# Shaping a minibinder for a hemerythrin-like protein

The target is a bacterial protein containing a hemerythrin-like domain.

Target sequence: MNAISQLTQQHRLCDADFALTEEAVRQADWPKARAVFQAFQRAMLQHFSLEEDSLFPAFEAATGSNMGPTAVMRNEHSQMRALMQDMDQLLSAEHAADYLSCADTLLILMQQHNMKEENILYPMCSQLITGFDAMVSAGSAA

Starting binder, 75 residues: MRKKIRENFEKNEEELKEIFRIAQKIIEKHSDDDDASEISEKVIKLVDDIIDEVLSGNLDEEELKEKIEELKSLE

Backbone model:
Amino acid sequence: MNAISQLTQQHRLCDADFALTEEAVRQADWPKARAVFQAFQRAMLQHFSLEEDSLFPAFEAATGSNMGPTAVMRNEHSQMRALMQDMDQLLSAEHAADYLSCADTLLILMQQHNMKEENILYPMCSQLITGFDAMVSAGSAA
Amino acid sequence: MRKKIRENFEKNEEELKEIFRIAQKIIEKHSDDDDASEISEKVIKLVDDIIDEVLSGNLDEEELKEKIEELKSLE
């Protein structure tokens, strides 16, 4: 599986865990909601780390700048981390309405972020980064 | 909300793909320029505005055309 497909699949797997968490919250199944949210958050943070530790630096080296599209992506990762922290606390407190409100915000941010990566950044990485497929495969296996 | 966002994306998929293609071309063209980061930020912000209008379903066809032309002007 090439790098774009692997990264895109990571987005879809995160989407699936996010949806499962929302379903558990709507059913008031708090043990399931907490367990699936932890899996979701772990998958999101692992995906962010692959990008921040390997993909973004390689892109920045290839373009000679760290102030381009990867700066926007890094800022959005910071925003999503903060939202997930809030949502974790709301799940622990079993505050369903507040959790679902934050989840709506995170959903919009995730979809906009993922569209930009899948349709702009990842194609550019494929063109500009020598060894892109190998880098993503190595980071995904970790 | 996820279902509504997906439906709005699918209705406008071809226009969104063209917008993304234009954005990629602009960023690549200017990647070696002194103002590459300023252009990239401006392009991404315009793309965000367009995505918001399309996915929210509040799309005015003339307004979208104006935003697409603004994006093209950065080429």
């Amino acid at each position: 599986m090439n790098a774009i497909s692997q990264l895109t699949q990571q987005h879809r797997l995160c989407d699936a865990d996010f949806a499962l968490t929302e379903e558990a919250v709507r059913q008031a199944d708090w043990p399931k909601a907490r367990a699936v949210f932890q899996a979701f958050q772990r998958a999101m943070l692992q995906h962010f780390s692959l990008e921040e530790d390997s993909l973004f630096p390689a892109f920045e080296a290839a373009t000679g700048s760290n102030m381009g599209p990867t700066a926007v992506m890094r800022n959005e990762h910071s925003q999503m981390r903060a939202l997930m922290q809030d949502m974790d606390q709301l799940l622990s407190a079993e505050h369903a309405a507040d959790y679902l409100s934050c989840a709506d915000t995170l959903l919009i941010l995730m979809q906009q972020h993922n569209m930009k990566e899948e349709n702009i950044l990842y194609p550019m990485c494929s063109q500009l980064i020598t060894g892109f497929d190998a880098m993503v495969s190595a980071g995904s296996a970790a | 909300m996820r279902k509504k966002i997906r439906e709005n994306f699918e209705k406008n998929e071809e226009e969104l793909k063209e917008i993304f293609r234009i954005a990629q071309k602009i960023i690549e063209k200017h990647s070696d320029d002194d103002d590459a980061s300023e252009i990239s930020e401006k392009v991404i912000k315009l793309v965000d505005d367009i995505i918001d209008e399309v996915l929210s379903g509040n799309l005015d066809e003339e307004e979208l055309k104006e935003k697409i032309e603004e994006l093209k002007s950065l080429e």

The site on the target is mostly helical. It includes a stretch from Asp104 to Gln127, a patch around Phe18 and Glu22, and a loop carrying Ser65, Met67 and Gly68. Two binder helices lie against it.

All structures and outcomes here are computed predictions, not measurements. Each variant is made from the best design so far, the current lead, and compared with it. Mutations are always in the binder.

## Ile27Tyr

Ile27, in the binder's first helix, rests against target Met124. Should a tyrosine here bind worse than the current lead?

Yes, predicted binding is weaker. The variant has no reliable pose, but a rigid, hydroxyl-tipped ring may be too bulky beside this methionine.

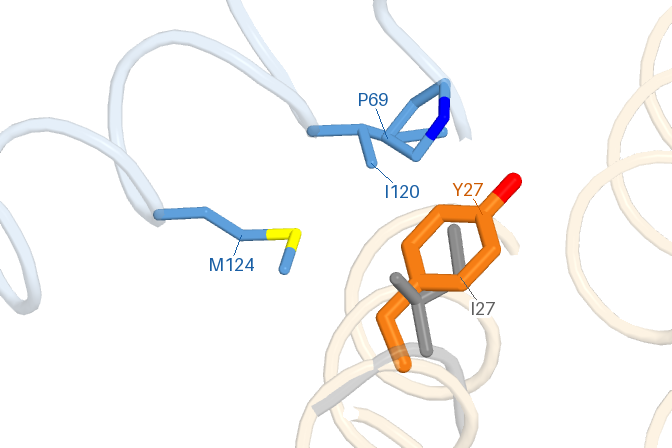
Ile27Tyr overlaid on the earlier pose, with the old side chain gray, the new one orange, and target Pro69, Ile120 and Met124 blue. These views use one predicted model apiece and draw its polar contacts as dashes; the text goes by what most predictions agree on, which may be fewer bonds.

## Phe20Ser/Leu55Lys

Binder Phe20 covers target Met115, Asn119 and Ile120, while Leu55, in the second helix, also touches Met115. Is this pair expected to bind at least as well as the current lead?

No, it falls short in the prediction, and its placement is uncertain. Both mutations probably strip nonpolar cover from Met115, though their effects cannot be separated.

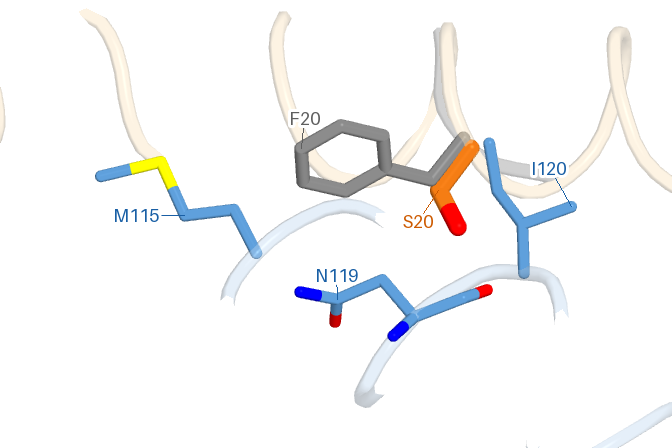
Phe20Ser overlaid on the earlier pose, near target Met115, Asn119 and Ile120.

## Ile44Arg

Ile44, in the second helix, sits against target Val72. Does arginine disrupt the modelled association?

Yes, the model finds it disrupted and settles on no clear pose. A long, charged side chain probably suits this hydrophobic spot poorly, especially with target Lys116 nearby.

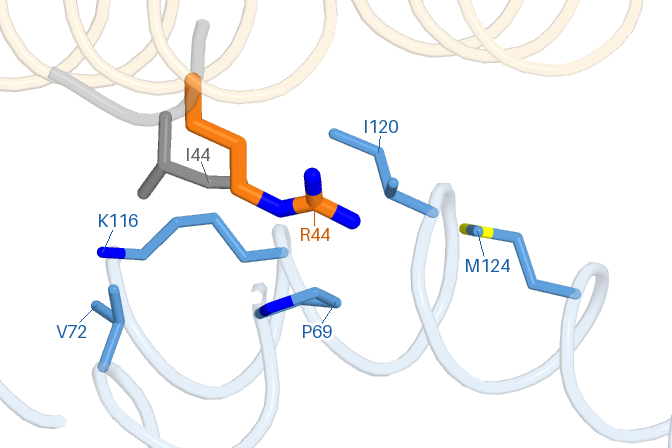
Ile44Arg with target Pro69, Val72, Lys116, Ile120 and Met124.

## Gln24Glu

Binder Gln24 only grazes target Asn119, Ile120, Pro123, Met124 and Gln127. What is the likely effect of glutamate?

A predicted loss in binding, with no dependable pose. The shape hardly changes, so the cost may come from placing a charge against uncharged, partly nonpolar neighbours.

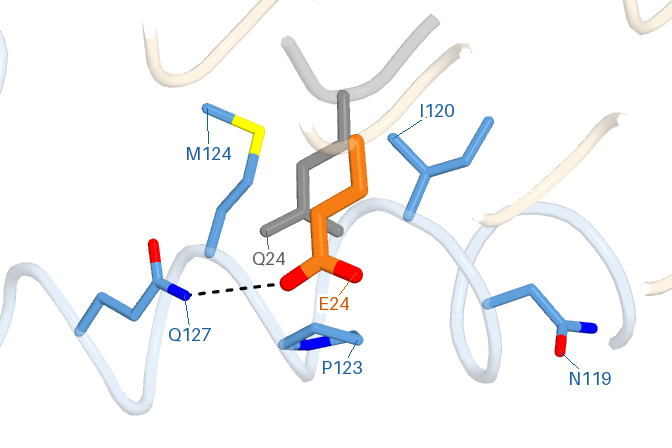
Gln24Glu with target Asn119, Ile120, Pro123, Met124 and Gln127.

## Ala23Leu

Ala23, in the first helix, nestles against target Ile120. Should leucine bind worse?

Yes, it is expected to bind worse, and the binder cannot be placed with confidence. Leucine keeps the nonpolar character, which suggests there is little room beyond alanine's methyl group.

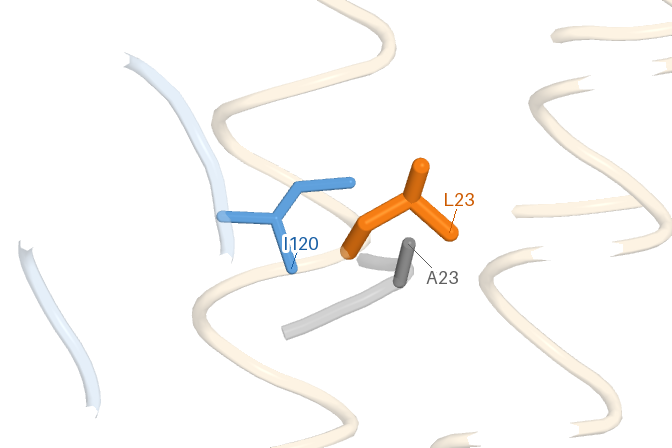
Ala23Leu beside target Ile120.

## Ile51Leu

Ile51, in the second helix, leans on target Met115. Does leucine at least match the current lead's predicted binding?

Yes, and it surpasses it by a wide margin. Leu51 lies against target Gln112 instead. Leucine branches farther from the backbone and favors helices more than isoleucine does, which may help the binder seat itself, though the contact change alone hardly explains so large a gain. This variant becomes the current lead.

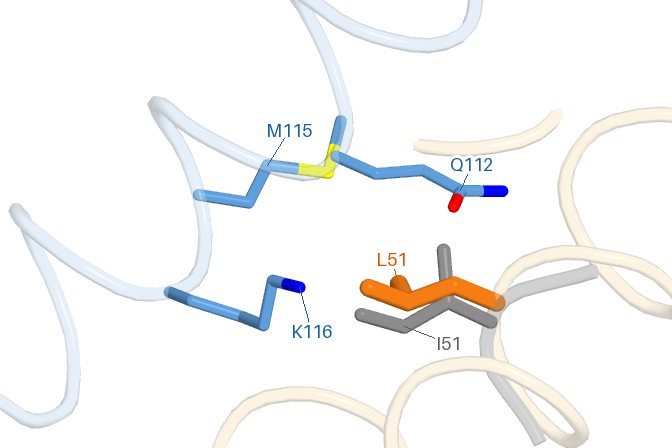
Ile51Leu with target Gln112, Met115 and Lys116.

## Ala23Gln

Binder Ala23 still touches target Ile120. Does glutamine disrupt the predicted association?

Yes, severely, and no trustworthy pose emerges. Leucine and glutamine differ in polarity but both outsize alanine, so crowding is the simplest explanation for both.

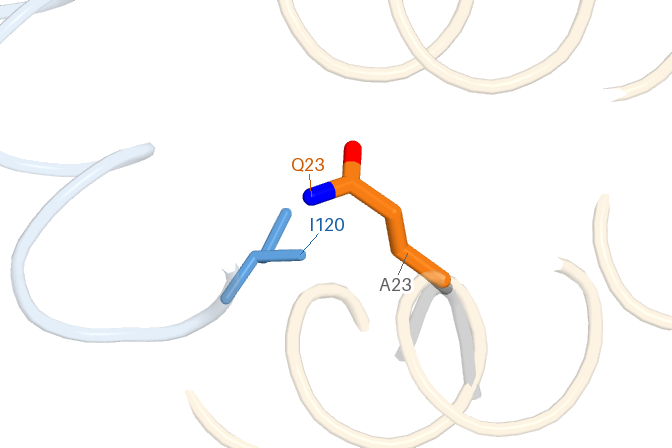
Ala23Gln overlaid on the earlier pose, beside target Ile120.

## Ser31Ile

Ser31, late in the first helix, just brushes target Thr63. What is isoleucine likely to do?

It brings a predicted gain in binding. Ile31 now packs against Thr63, probably because a larger nonpolar side chain fills space that serine leaves open. The mutation joins Ile51Leu in the current lead.

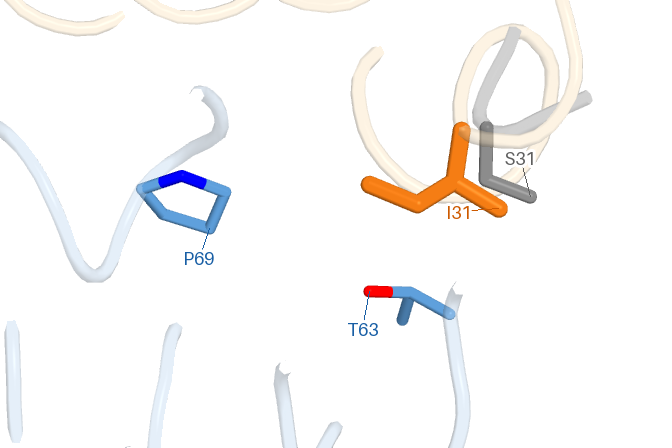
Ser31Ile with target Thr63 and Pro69.

## Ser40Phe/Glu41Gln

In the second helix, Ser40 lies against target Gly68, while Glu41 makes no lasting contact. Should this pair bind worse than the current lead?

Yes, far worse in the prediction. Phe40 reaches target Pro69 and Met124, and Gln41 touches Gly68 and hydrogen-bonds to the Met67 backbone. Binder Phe20 gains contact with target Met115, but binder Gln24 and Glu28 lose Met124, and Met1 loses target Leu107. The ring may wedge the partners out of alignment, although neither mutation is tested alone.

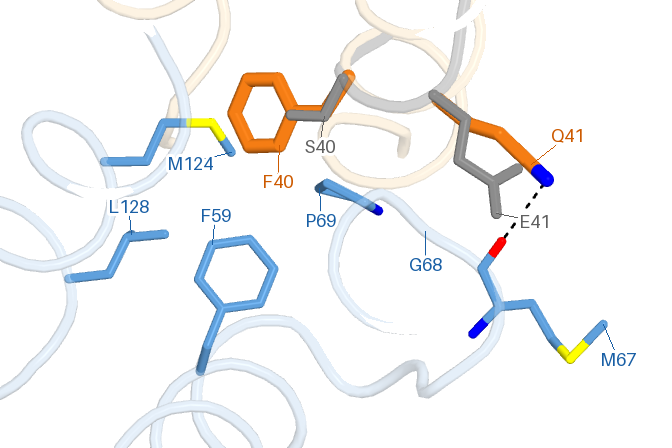
Ser40Phe/Glu41Gln, with the old binder overlaid on the new pose, near target Met67, Gly68, Pro69 and Met124.

## Arg2Lys

Binder Arg2 forms a salt bridge with target Glu22, hydrogen-bonds to the Phe18 backbone, and touches Phe18, Ala19 and Leu107. Is lysine expected to bind at least as well?

No, predicted binding falls short. Lys2 keeps only Leu107, and binder Met1 loses target Ile108. Charge alone seems insufficient: lysine lacks the broad, flat end group with which arginine makes several contacts at once.

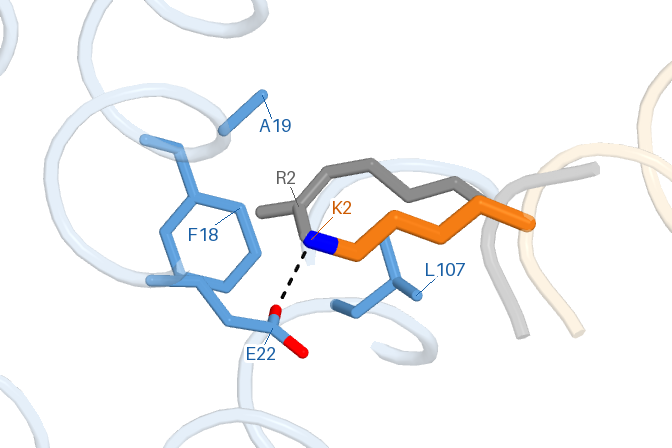
Arg2Lys with target Phe18, Ala19, Glu22 and Leu107.

## Ile31Leu

Binder Ile31 rests on target Thr63. Does leucine disrupt the association?

No, the modelled association is essentially unaffected. Leu31 keeps Thr63 and also reaches target Met124, suggesting that nonpolar bulk matters more here than branching. The current lead keeps isoleucine.

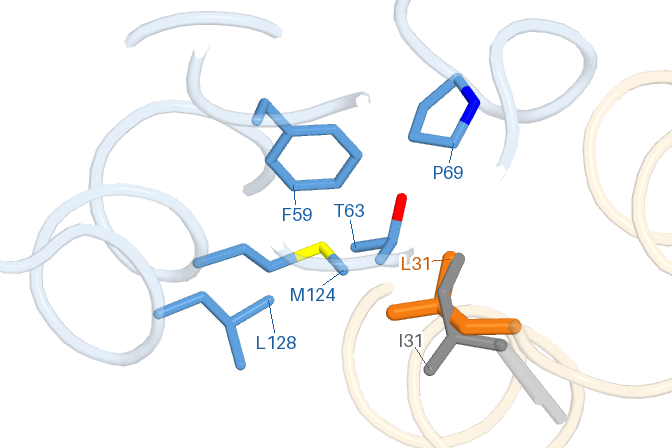
Ile31Leu with target Phe59, Thr63, Pro69, Met124 and Leu128.

## Glu28Val

Glu28, in the first helix, touches target Met124. What is the likely effect of valine?

Likely no real change in predicted binding. Val28 touches the same methionine, so the contact probably depends on side-chain carbons rather than charge. Glutamate stays.

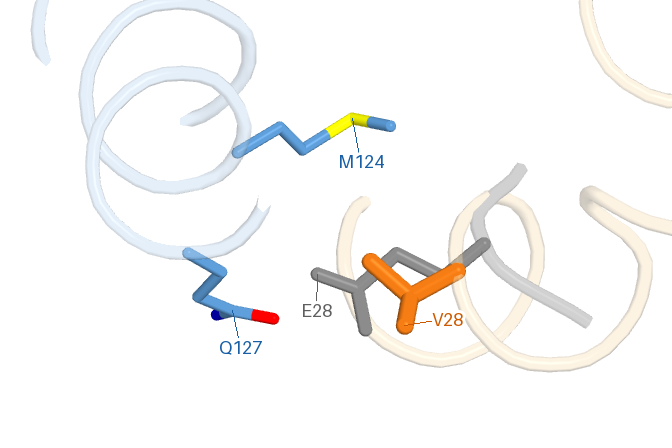
Glu28Val with target Met124 and Gln127.

## Phe9Tyr/Ser37Asp

Binder Phe9 lies on target Met115. Ser37, early in the second helix, touches target Met67 and hydrogen-bonds to its backbone. Should this pair bind worse?

No, it is predicted to bind better. Tyr9 keeps Met115, while Asp37 stays against Met67 and now hydrogen-bonds to target Ser65. Binder Ser40 also gains target Pro69. Aspartate is a good hydrogen-bond acceptor and may secure the loop, but either mutation could be responsible. Both enter the current lead.

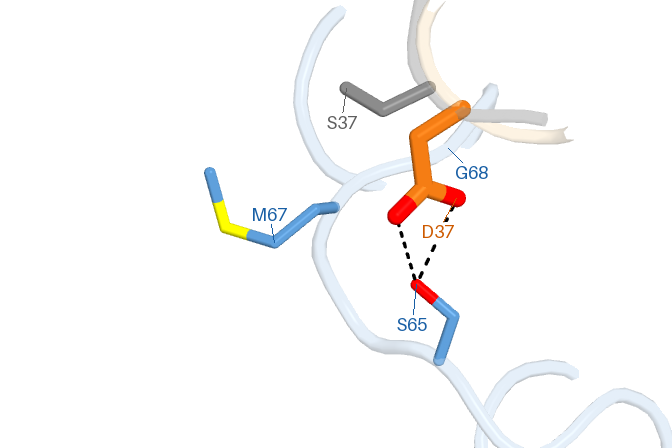
Ser37Asp with target Ser65, Met67 and Gly68.

## Ile27Leu

Binder Ile27 still meets target Met124. Does leucine at least equal the current lead's expected binding?

Yes, it roughly matches it. Leu27 keeps Met124, and binder Ile31 gains target Leu128 while Ser40 loses target Pro69. Unlike tyrosine, an aliphatic side chain of the same size appears to fit. Isoleucine is retained.

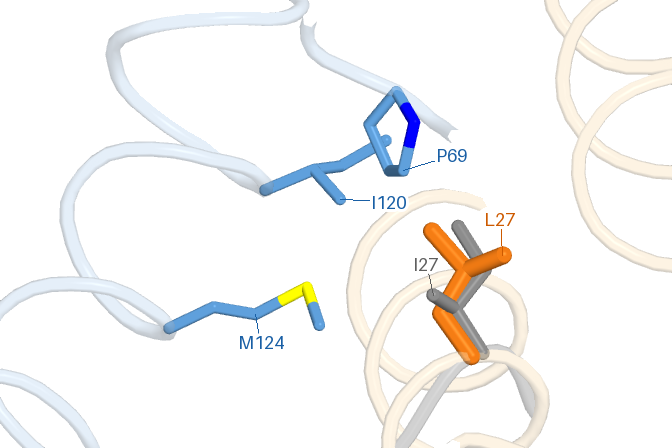
Ile27Leu with target Pro69, Ile120 and Met124.

## Ile27Val/Val47Ile

Binder Ile27 contacts target Met124, and Val47, in the second helix, lightly touches target Lys116 and Ile120. Does exchanging these two residues disrupt the association?

Yes, the predicted association weakens. Val27 keeps Met124, Ile47 presses on Lys116, and binder Leu51 gains target Met115. However, binder Gln24 and Glu28 lose Met124, and Ser40 loses target Gly68. Moving bulk between the helices may tilt the binder, though neither mutation can be blamed individually.

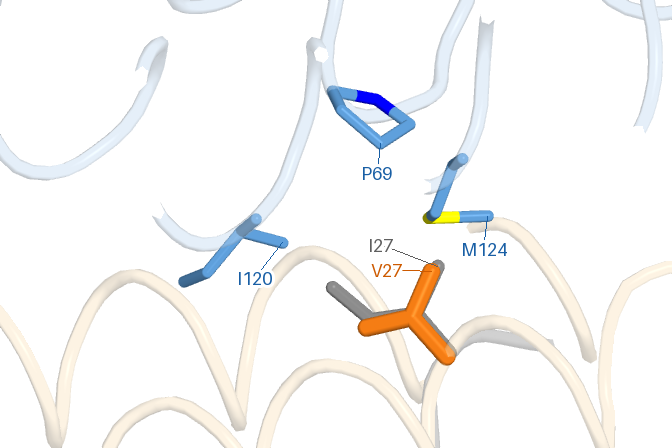
Ile27Val with target Pro69, Ile120 and Met124.

## Leu55Phe

Binder Leu55 sits on target Met115. What is phenylalanine likely to do?

Predicted binding stays about the same. Phe55 spreads across target Gln111, Gln112 and Met115. Binder Phe20 gains Met115 too, while Gln24 loses target Met124. There seems to be room for a ring, but no net benefit, so leucine remains.

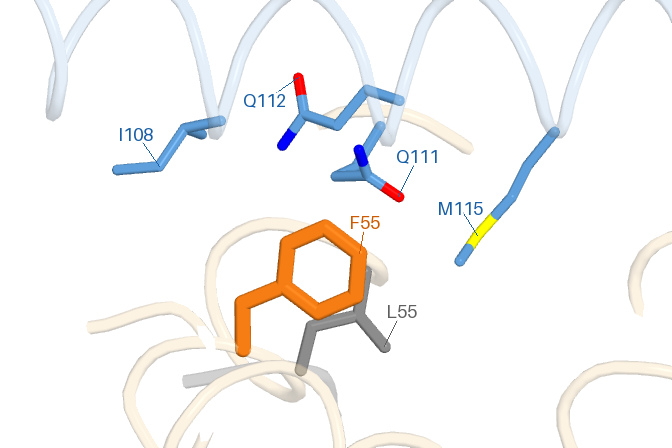
Leu55Phe with target Ile108, Gln111, Gln112 and Met115.

## Met1Leu/Asn58Ser

Met1, at the binder's tip, touches target Asp104, Leu107 and Ile108. Asn58, in a binder loop, has no consistent target contact. Should this pair bind worse?

No, it is expected to bind about equally well. Leu1 keeps the same partners, Ser58 remains unengaged, and binder Arg2 gains a salt bridge with target Asp15. Leucine plausibly supplies the same nonpolar surface as methionine. Neither mutation is kept.

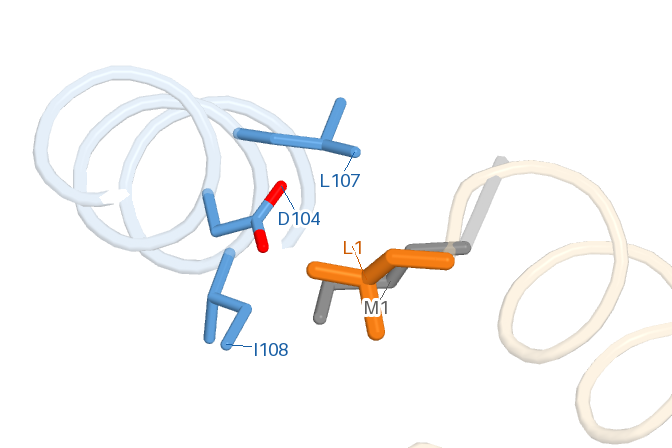
Met1Leu with target Asp104, Leu107 and Ile108.

## Arg2Tyr

Binder Arg2 pairs with target Glu22 and lies against Phe18, Ala19 and Leu107. Is tyrosine expected to do at least as well?

Yes, it about matches the current lead in the prediction. Tyr2 hydrogen-bonds to target Asp15 and touches Asp15, Leu107 and Gln111. Binder Arg6 gains a hydrogen bond to Gln111 but nears the like-charged target Arg12, and binder Asp37 hydrogen-bonds to the target's Gly68 backbone. The Glu22 salt bridge thus looks replaceable when other contacts compensate, as they apparently do not with lysine. Arginine stays.

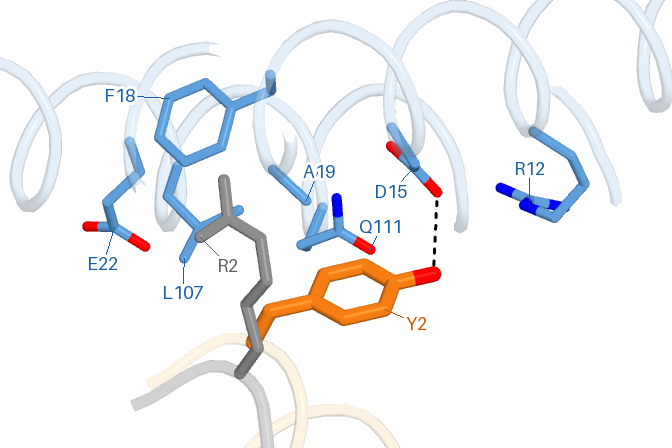
Arg2Tyr with target Asp15, Phe18, Ala19, Glu22, Leu107 and Gln111.

## What this target wants from a binder

The best design is Phe9Tyr/Ser31Ile/Ser37Asp/Ile51Leu. It has a confidently modelled interface and is predicted to bind far better than the starting binder.

Final sequence: MRKKIRENYEKNEEELKEIFRIAQKIIEKHIDDDDADEISEKVIKLVDDILDEVLSGNLDEEELKEKIEELKSLE

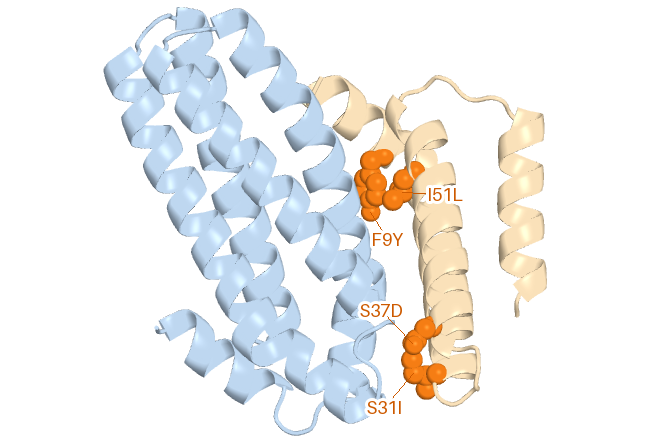
The final complex, with the target pale blue, the binder pale orange, and side chains that differ from the start as orange spheres.

The predictions favor a closely fitted, largely nonpolar face. Binder Tyr9 and Leu55 cover target Met115, Phe20 meets Asn119 and Ile120, Ile27 meets Met124, and Ile44 meets Pro69 and Val72. Leucine at binder position 51, against target Gln112, gives the largest predicted gain. Isoleucine or leucine suits positions 27 and 31, the latter beside target Thr63, and position 55 accepts leucine or phenylalanine. At the tip, binder Met1 and Ile5 cover target Leu107.

Among polar contacts, the predictions favor a flat, hydrogen-bonding side chain at binder position 2, arginine or tyrosine, over lysine. Binder Asp37 bonds to target Ser65, though its benefit is seen only together with Tyr9. Binder Asp48 pairs with target Lys116 and Asp52 with Gln112, but neither is tested by mutation.

The predictions argue against enlarging binder Ala23, placing tyrosine at 27, or introducing glutamate at 24 or arginine at 44. They also disfavor Phe20Ser/Leu55Lys, Ser40Phe/Glu41Gln and Ile27Val/Val47Ile as pairs. New contacts alone are a poor guide, since several variants add them without any predicted gain in binding.